Refining an antibody Fv against a rice SKP1-like protein

The target is the SKP1-like protein from Oryza: MEGEDAVVPEAVAADAEKAEEKESGSRMITLKSNEGKAFVVTEASARQSTTIGHMIDDDCTREAVPLPNVDSKTLEKVIEYFDEHANNKADTDDEKAALDKFDKDFIGELDGDKTFLFHVTMAANYLHAQGLLDLTTQCIADTIKGKTPEEIRTAFNIAYDLTEEDQEEIKEEDAWAF

The starting Fv, numbered sequentially along each chain: VH: QVQLQESGPGLVKPSETLSLTCTVSGFLINRNFWHWVRQAPGKGLEWLGVISYEGDTTYNTPFTSRLTISVDTSKNQFSLKLSSVTAADTAVYYCARGKAVGFDHWGQGTLVTVSS VL: EIVLTQSPDFQSVTPKEKVTITCRASQSVDGNVHWYQQKPDQSPKLLIKHSDELLSGIPSRFSGSGSGTDFTLTINSLEAEDAATYYCQQTLELPLTFGQGTKLEIK

Predicted complex (target, then binder):
């Protein structure tokens, strides 16, 4: 029996390392919204959330990951951001320009619906998705800048007209998620 | 506009390997999940398997020993090979894109007939 | 494996009438059922995702409902172009599975 069939330790180790590299970037992760709706994403997309990244590292994502603080409409929008930022590393000038254009278009859609912008911002906070949080909070800041106190009250009353229960629930969830 | 197109031989002899390629245009294959589905004449849809853009695969249980799905991101393509085919493998074969939810784009389908 | 059973297998319907197609899962899939339309000699087309969310460009006469194990696709005022086979699909667990299909014909 020639050594062709023998297991070569280094060759086996190399094959194992290749398998591990593939697994870290492209494994399927199922996220469940607070309504129980499932969204399938790559590991790279899910890792845009530091919180979910830690769950992946702890091997806690073999089953669907419940996100009790994120509704389906918000989660779908968050995943759009995650997918784009996972797959565009912004290594070349063309890639940087494409990602900048994506972010501009993405936030432009949210700027047209302030209640939804708020929900996406809160989801980014709950998920510790810093890039998304920075983008959305900058949009909120820009909305306020240069406005009179009366203009700000009007914009916030219209855009953020939440009940006392809604406001209290959001604060409790933020404290829990931190 | 995202488009998917299946290509490959339409006739395959029994015991040989069925080989198909899906070419994706209007979208880079470097994200999402890429599926193969087949439909025997007059029958329903049967999910065959899925590949991620980095090559991780999951196959439907009956096909785990015969099916290979592969991806070539440089050509923006993914492929199917089904070995040891019989007449029961005669079907229209579809490729499809799985965005986070459901299959939102499908190829036109290609009929593969397994016959002597 | 989650089995999806559609009912009826076949239905002949008069234009302008309401049509209801059901899909029953062998175990709970929460709201993770999607509906496809396949016209003769065409590929499937996604109509509804997550049980009740109509995709952009799909006519409003289509609607979906259900959660758990029982799901329904409704066409409120059937048009001749709706003659097709309809499939439900679950995406909660691998392997992904389809219902066996419901064929609609126009009288």
């Amino acid at each position: 029996m020639e050594g062709e069939d023998a297991v070569v330790p280094e060759a086996v180790a190399a094959d194992a390392e290749k398998a591990e590299e593939k697994e870290s970037g492209s494994r399927m992760i199922t996220l469940k919204s607070n309504e129980g709706k499932a969204f399938v994403v790559t590991e790279a997309s899910a890792r845009q959330s530091t919180t979910i990244g830690h769950m992946i590292d702890d091997d806690c994502t073999r089953e669907a990951v419940p996100l009790p603080n994120v509704d389906s409409k918000t989660l779908e929008k968050v995943i759009e951001y995650f997918d784009e930022h996972a797959n565009n590393k912004a290594d070349t000038d063309d890639e940087k320009a494409a990602l900048d254009k994506f972010d501009k278009d993405f936030i432009g859609e949210l700027d047209g619906d302030k209640t939804f912008l708020f929900h996406v911002t809160m989801a980014a906070n709950y998920l510790h998705a810093q890039g998304l949080l920075d983008l959305t909070t900058q949009c909120i800041a820009d909305t306020i800048k240069g406005k009179t106190p009366e203009e700000i009250r009007t914009a916030f009353n219209i855009a953020y007209d939440l009940t006392e229960e809604d406001q209290e629930e959001i604060k409790e969830e933020d404290a829990w998620a931190f | 506009q995202v488009q998917l197109q299946e290509s490959g031989p339409g006739l395959v002899k029994p015991s040989e390997t069925l080989s198909l390629t899906c070419t994706v245009s209007g979208f880079l294959i470097n994200r999402n999940f890429w599926h193969w589905v087949r439909q025997a004449p007059g029958k329903g849809l049967e999910w065959l398997g899925v590949i991620s853009y980095e090559g991780d695969t999951t196959y439907n249980t009956p096909f785990t020993s015969r099916l290979t799905i592969s991806v070539d991101t440089s050509k923006n393509q993914f492929s199917l090979k089904l070995s040891s085919v019989t007449a029961a493998d005669t079907a229209v074969y579809y490729c499809a894109r799985g965005k986070a939810v459901g299959f939102d784009h499908w190829g036109q389908g290609t009929l593969v007939t397994v016959s002597s | 494996e989650i089995v999806l059973t559609q009912s009826p297998d076949f239905q002949s319907v008069t234009p302008k009438e309401k049509v209801t197609i059901t899909c029953r899962a062998s175990q709970s899939v929460d709201g993770n059922v999607h509906w496809y339309q396949q016209k003769p000699d065409q590929s499937p087309k996604l109509l509804i995702k997550h049980s009740d969310e109509l995709l952009s460009g799909i006519p409003s006469r289509f609607s979906g409902s259900g959660s758990g194990t029982d799901f329904t696709l409704t066409i409120n005022s059937l048009e001749a172009e709706d003659a097709a086979t309809y499939y439900c699909q679950q995406t909660l667990e691998l392997p992904l599975t389809f219902g066996q299909g419901t064929k609609l014909e126009i009288k």

The structures here are computed, not measured, so read every effect on binding as a prediction.

1. Seemingly, the VH E54R and VH A100L variant has far lower predicted affinity than the starting design, our first template. In the template, VH Glu54 rests against target Ser26, while VH Ala100 touches target Phe39 and shares a backbone hydrogen bond with target Val40. The variant cannot be placed reliably on the target, so there are no new contacts to explain the loss. Neither swap is kept.

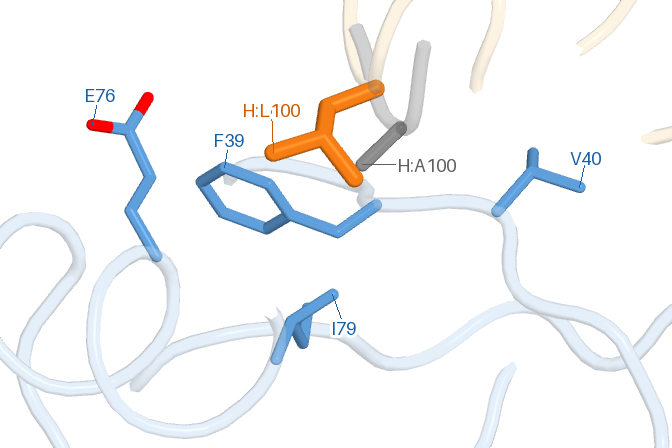
VH A100L near target Phe39, Val40, Glu76 and Ile79, with the old side chain gray, the new one orange and target residues blue. These views use one predicted model apiece and draw its polar contacts as dashes; the description keeps to bonds found in a majority of the models.

2. This step models VH A100W with VL N32M and E53W, which appear to impair binding severely. VL Asn32 hydrogen-bonds to the target backbone at Gly36 and Ala38, and VL Glu53 forms a salt bridge with target Lys37. Methionine and tryptophan cannot reproduce those interactions, and VH Trp100 adds much bulk beside target Phe39. Any of these could matter, but no dependable complex emerges to check. The template stays.

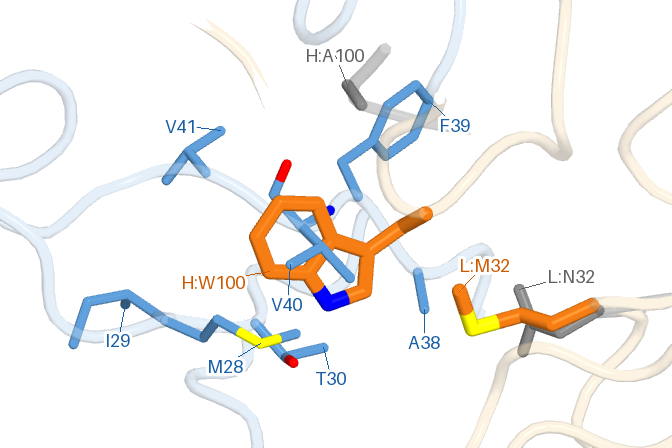
VH A100W and VL N32M, laid onto the earlier design's pose, near target Met28, Ala38, Phe39 and Val40.

3. Scoring VH S52H and E54Y suggests much poorer binding, and both are dropped. The original residues lie against target Ser26, with VH Ser52 supplying a hydrogen bond. Two aromatic rings may crowd this target loop, although that is an inference, since the variant's position is uncertain.

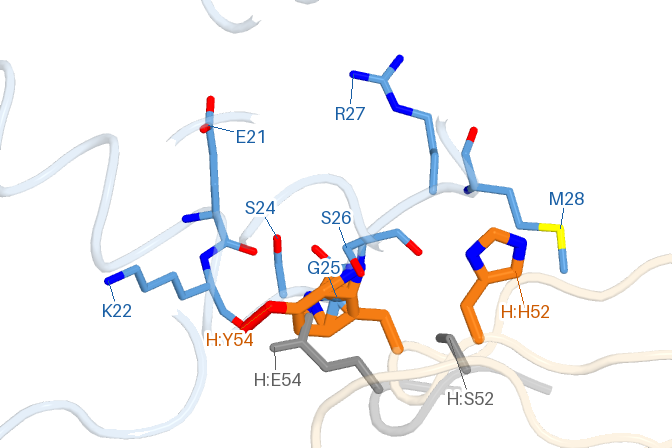
VH E54Y and S52H beside target Lys22, Ser26, Arg27 and Met28.

4. With VH D56A and VL G31L, predicted affinity rises. VH Ala56 still touches target Ser26 but gives up the aspartate's hydrogen bond. VL Gly31 has no lasting contact, whereas leucine reaches target Glu35 and Lys37, whose side chains offer nonpolar carbons below their charged tips. The binder shifts, and VL Asp52 loses its salt bridge to target Lys37. The added packing may outweigh these losses, though neither swap is tested alone. This variant becomes the template.

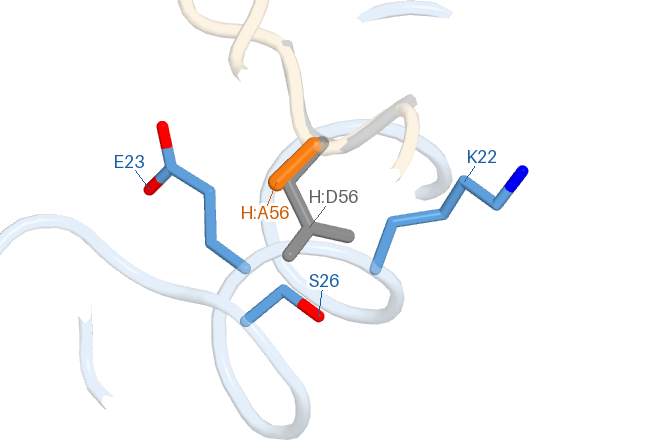
VH D56A near target Lys22, Glu23 and Ser26, with the old binder laid onto the new pose.

5. All told, the VH A56H and VL N32V variant is predicted to bind far more weakly, and it is set aside. It finds no convincing fit. Valine lacks the amide through which VL Asn32 holds the backbone of target Gly36 and Ala38. As in step 2, losing that amide is a plausible cause, but the histidine introduced beside target Ser26 could also contribute.

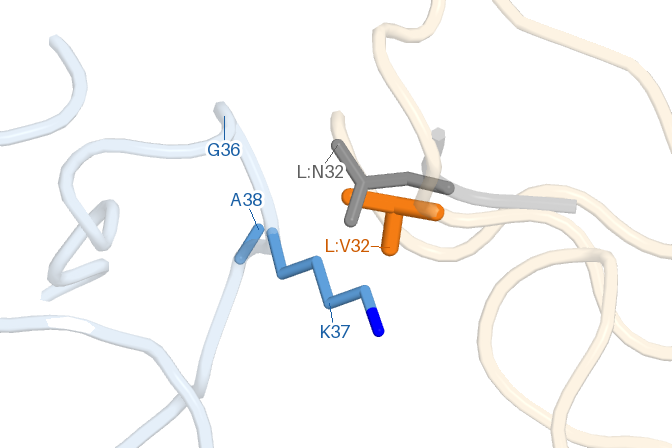
VL N32V, laid onto the earlier design's pose, beside target Gly36, Lys37 and Ala38.

6. The VH Y59Q and VL D52E variant seemingly has about the same modeled affinity as the template, which is retained. VH position 59 makes no consistent contact in either form. VL Asp52 only grazes target Lys37, and the longer glutamate does not restore the earlier salt bridge. Elsewhere, VH Tyr53 gains contact with target Asn87, without evident benefit.

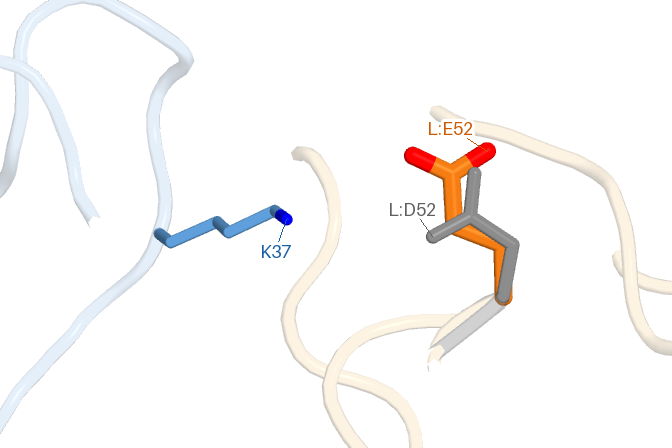
VL D52E shown with target Lys37.

7. What is modeled here is VH E54L with VL H50W, and the pair appears to leave binding largely unaffected. VH position 54 trades its hydrogen bond to target Ser26 for packing against target Thr42 and Asn87. VL Trp50 covers target Lys37 and Phe39 as histidine does, but loses the hydrogen bond to the target's Ala38 backbone. VH Tyr53 leaves target Thr42 and hydrogen-bonds to target Ser45 and Asp83, while VL Lys49 loses its salt bridge to target Glu76. Gains and losses may cancel, and the template stands.

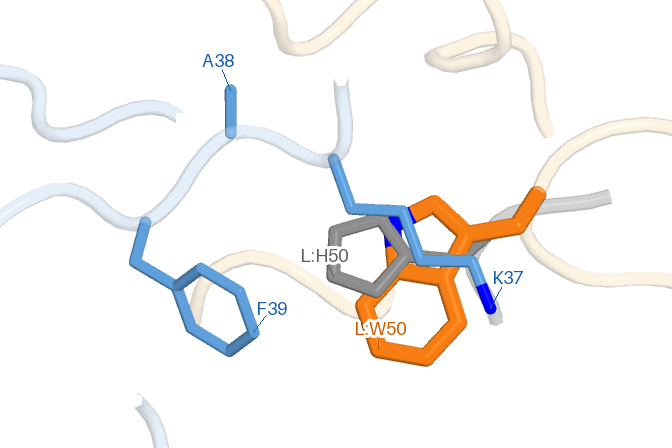
VL H50W beside target Lys37, Ala38 and Phe39.

8. Modeling VH F33L, VH E54R and VL L55M suggests poorer binding, so none is kept. VH Phe33 spans target Met28, Val40, Val41 and Thr42, while leucine reaches only Met28 and Val40. VH Arg54 leaves target Ser26 and sits near target Lys89, a potentially repulsive pairing. VL position 55 stays out of steady contact. The binder also shifts, separating VH Tyr53 from target Thr42 and breaking the VL Lys49 salt bridge and the VL His50 hydrogen bond. The cost may be spread across these changes.

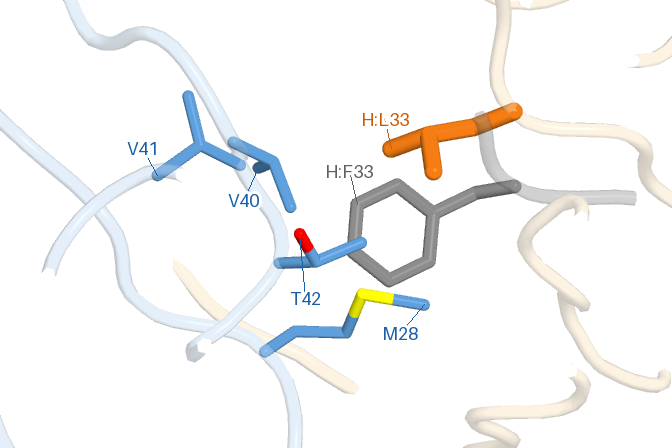
VH F33L with target Met28, Val40, Val41 and Thr42.

9. With VH F33W, VH V50I and VL E53D, computed affinity falls sharply, and the template is unchanged. Each residue keeps its partners: VH Trp33 lies on the same patch as phenylalanine, VH Ile50 touches target Met28, and VL Asp53 pairs with target Lys37. The binder moves, but the contacts do not explain so large a loss. Chemically conservative swaps are not necessarily harmless.

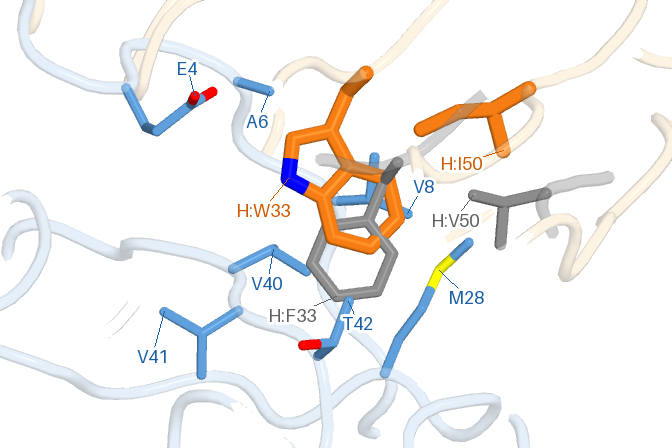
VH F33W and V50I near target Met28, Val40, Val41 and Thr42.

10. Overall, the VH F33L and A100P variant is expected to bind much as the template does, and is not adopted. VH Leu33 again misses target Val41 and Thr42. VH Pro100 still touches target Phe39, but the backbone hydrogen bond with target Val40 disappears as the binder shifts; proline has no backbone NH to donate. The contacts do not show why these losses are tolerated, but the result cautions against blaming step 8 on F33L alone.

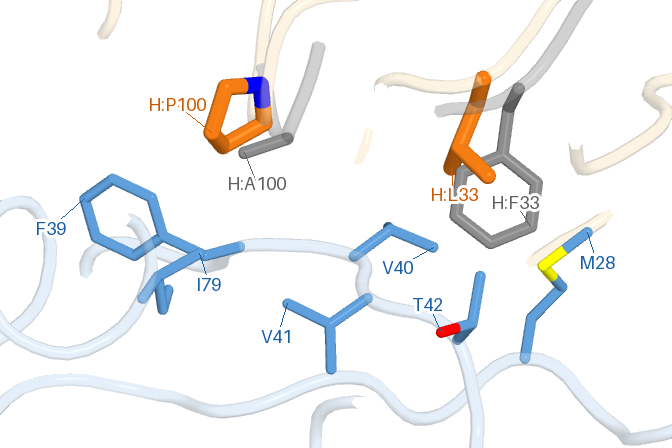
VH F33L and A100P near target Met28, Phe39, Val40 and Thr42.

11. Compared with the template, the VH N30L and V50L variant seems to have lower predicted affinity, and it is discarded. VH Asn30 hydrogen-bonds to target Asn87, which the nonpolar leucine merely brushes. VH position 50 keeps its contact with target Met28, and VH Tyr53 gains one with target Asn87. The missing hydrogen bond is one possible cause. Another is the larger side chain at VH position 50, a feature shared with step 9.

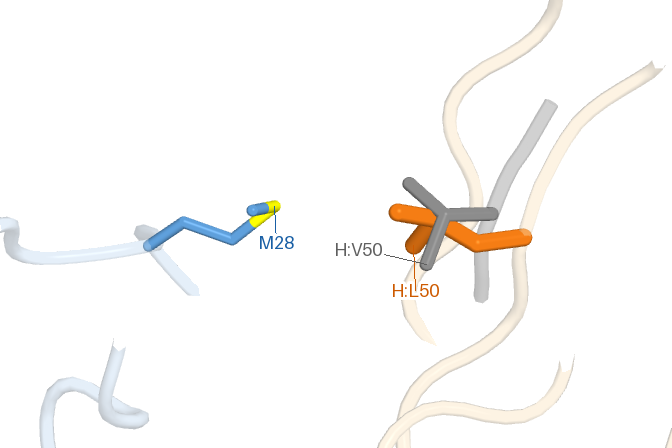
VH V50L beside target Met28.

12. Next to be modeled are VH N30Y and VL H50Q, which appear to weaken binding greatly. VH Tyr30 touches target Asn87 without the asparagine's hydrogen bond. VL Gln50 still contacts target Lys37 and bonds to the Ala38 backbone, but loses target Phe39. Tryptophan makes the opposite trade in step 7 with no net cost, so ring packing on Phe39 may matter more than that bond, though both steps include another swap. The template remains.

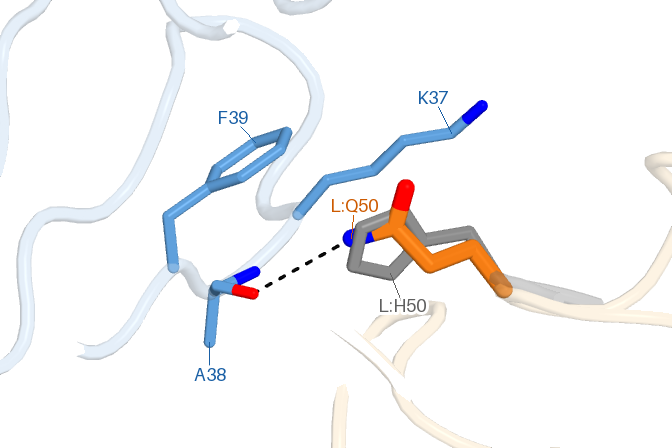
VL H50Q with target Lys37, Ala38 and Phe39.

13. Scoring VH R31K, VH A56F and VL L92Y suggests weaker binding, and all are dropped. VH Lys31 preserves the salt bridge to target Glu84 but lacks arginine's contact with target Asn87. VH Phe56 lies against target Arg27 instead of Ser26. VL Leu92 skims target Lys32 and Ala38, and tyrosine skims only Lys32. Losing arginine's broad, flat end may hurt, as may the bulk at VH position 56.

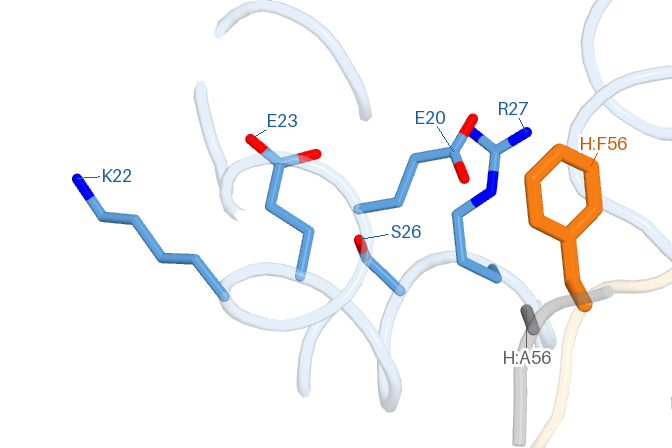
VH A56F near target Lys22, Ser26 and Arg27.

14. With VH E54R, VH G98A and VL L94F, modeled affinity rises, giving a new template. VH Arg54 exchanges target Ser26 for packing on target Thr42 and Ala44 and a hydrogen bond to the Ala86 backbone. VL Phe94 keeps leucine's contact with target Met28 and extends to Val40, covering more hydrophobic surface. VH position 98 has no steady contact before or after, and VH Ala56 gains target Arg27. Since E54R also appears in steps 1 and 8, its value may depend on where the arginine settles, or the other swaps may supply the gain.

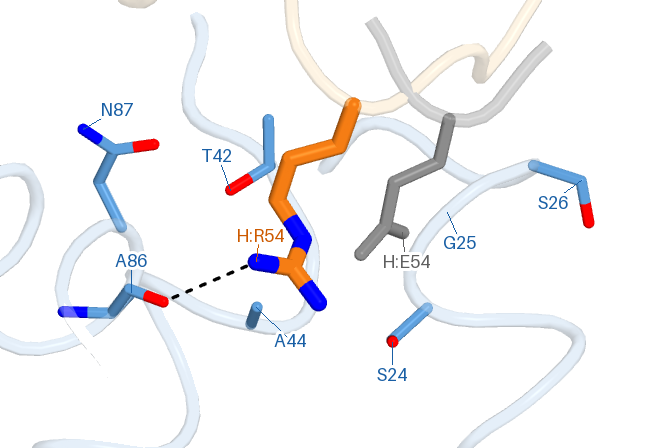
VH E54R with target Ser26, Thr42, Ala44, Ala86 and Asn87.

15. All told, the VH N30R and A100S variant is predicted to bind about as well as the template, which stays. VH Asn30 now only brushes target Asn87, whereas Arg30 makes a backbone hydrogen bond with it. VH Ser100 keeps alanine's contact with target Phe39 and adds a hydrogen bond to the target's Val40 backbone. These bonds may only repay the cost of removing polar groups from water.

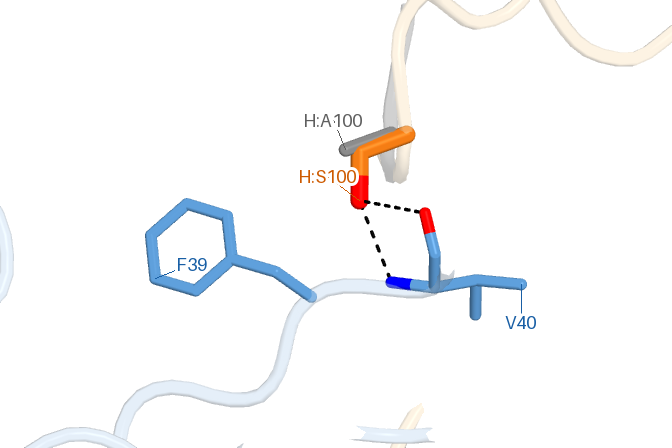
VH A100S beside target Phe39 and Val40.

16. Seemingly, the VH A100L and VL L96H variant has higher predicted affinity than the template, and it is carried forward. VH Leu100 keeps target Phe39 and reaches target Glu76, although VL Lys49 loses its salt bridge there. VL His96 lightly touches target Val40, where leucine has no steady contact. Fuller packing is a plausible explanation, but the swaps are not separated. A100L is also part of the large loss in step 1, so its surroundings probably matter.

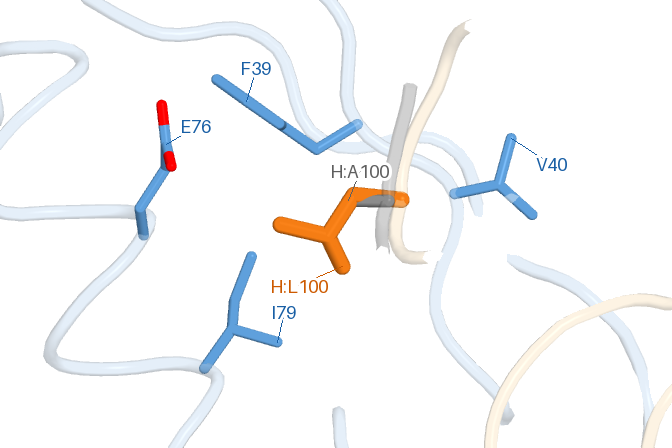
VH A100L with target Phe39, Val40, Glu76 and Ile79.

The best design comes from step 16 and is predicted to bind far better than the start, with a confidently modeled interface. It carries VH E54R, D56A, G98A and A100L, and VL G31L, L94F and L96H.

Its sequence is: VH: QVQLQESGPGLVKPSETLSLTCTVSGFLINRNFWHWVRQAPGKGLEWLGVISYRGATTYNTPFTSRLTISVDTSKNQFSLKLSSVTAADTAVYYCARAKLVGFDHWGQGTLVTVSS VL: EIVLTQSPDFQSVTPKEKVTITCRASQSVDLNVHWYQQKPDQSPKLLIKHSDELLSGIPSRFSGSGSGTDFTLTINSLEAEDAATYYCQQTLEFPHTFGQGTKLEIK

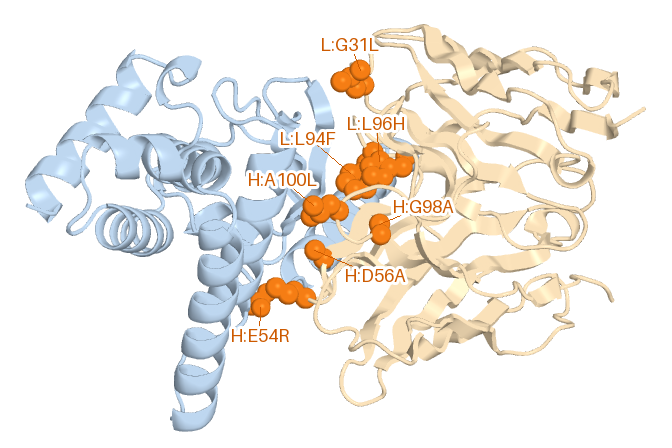
The final complex, with the target pale blue, the binder pale orange and side chains that differ from the start as orange spheres.

The predictions favor a binder that holds the target strand from Gly36 to Thr42 by both backbone and side chains. VL position 32 suits asparagine, whose amide bonds to the backbone, and VL position 50 suits an aromatic ring against target Phe39. Hydrophobic side chains cover the rest: VH Phe33 and VL Phe94 on target Met28 and Val40, a compact VH Val50 on target Met28, VH Leu100 on target Phe39, and VL Leu31 along target Glu35 and Lys37.

Around this core, the favored design matches charges, pairing VL Asp30 with target Lys32, VL Glu53 with target Lys37, and VH Arg31 with target Glu84. VH Tyr53 and Arg54 provide large side chains with polar ends that reach target Thr42 and Asn87. The salt bridges from VL Lys49 and Asp52 appear dispensable.

The predictions discourage replacing VL Asn32 with a nonpolar residue, removing the ring at VL position 50, enlarging VH Phe33 or Val50, and placing rings at VH positions 52 or 56 beside the target's Ser26 loop. Each preference is inferred from swaps made together, so it applies most safely when the neighboring residues and the binder's orientation are preserved.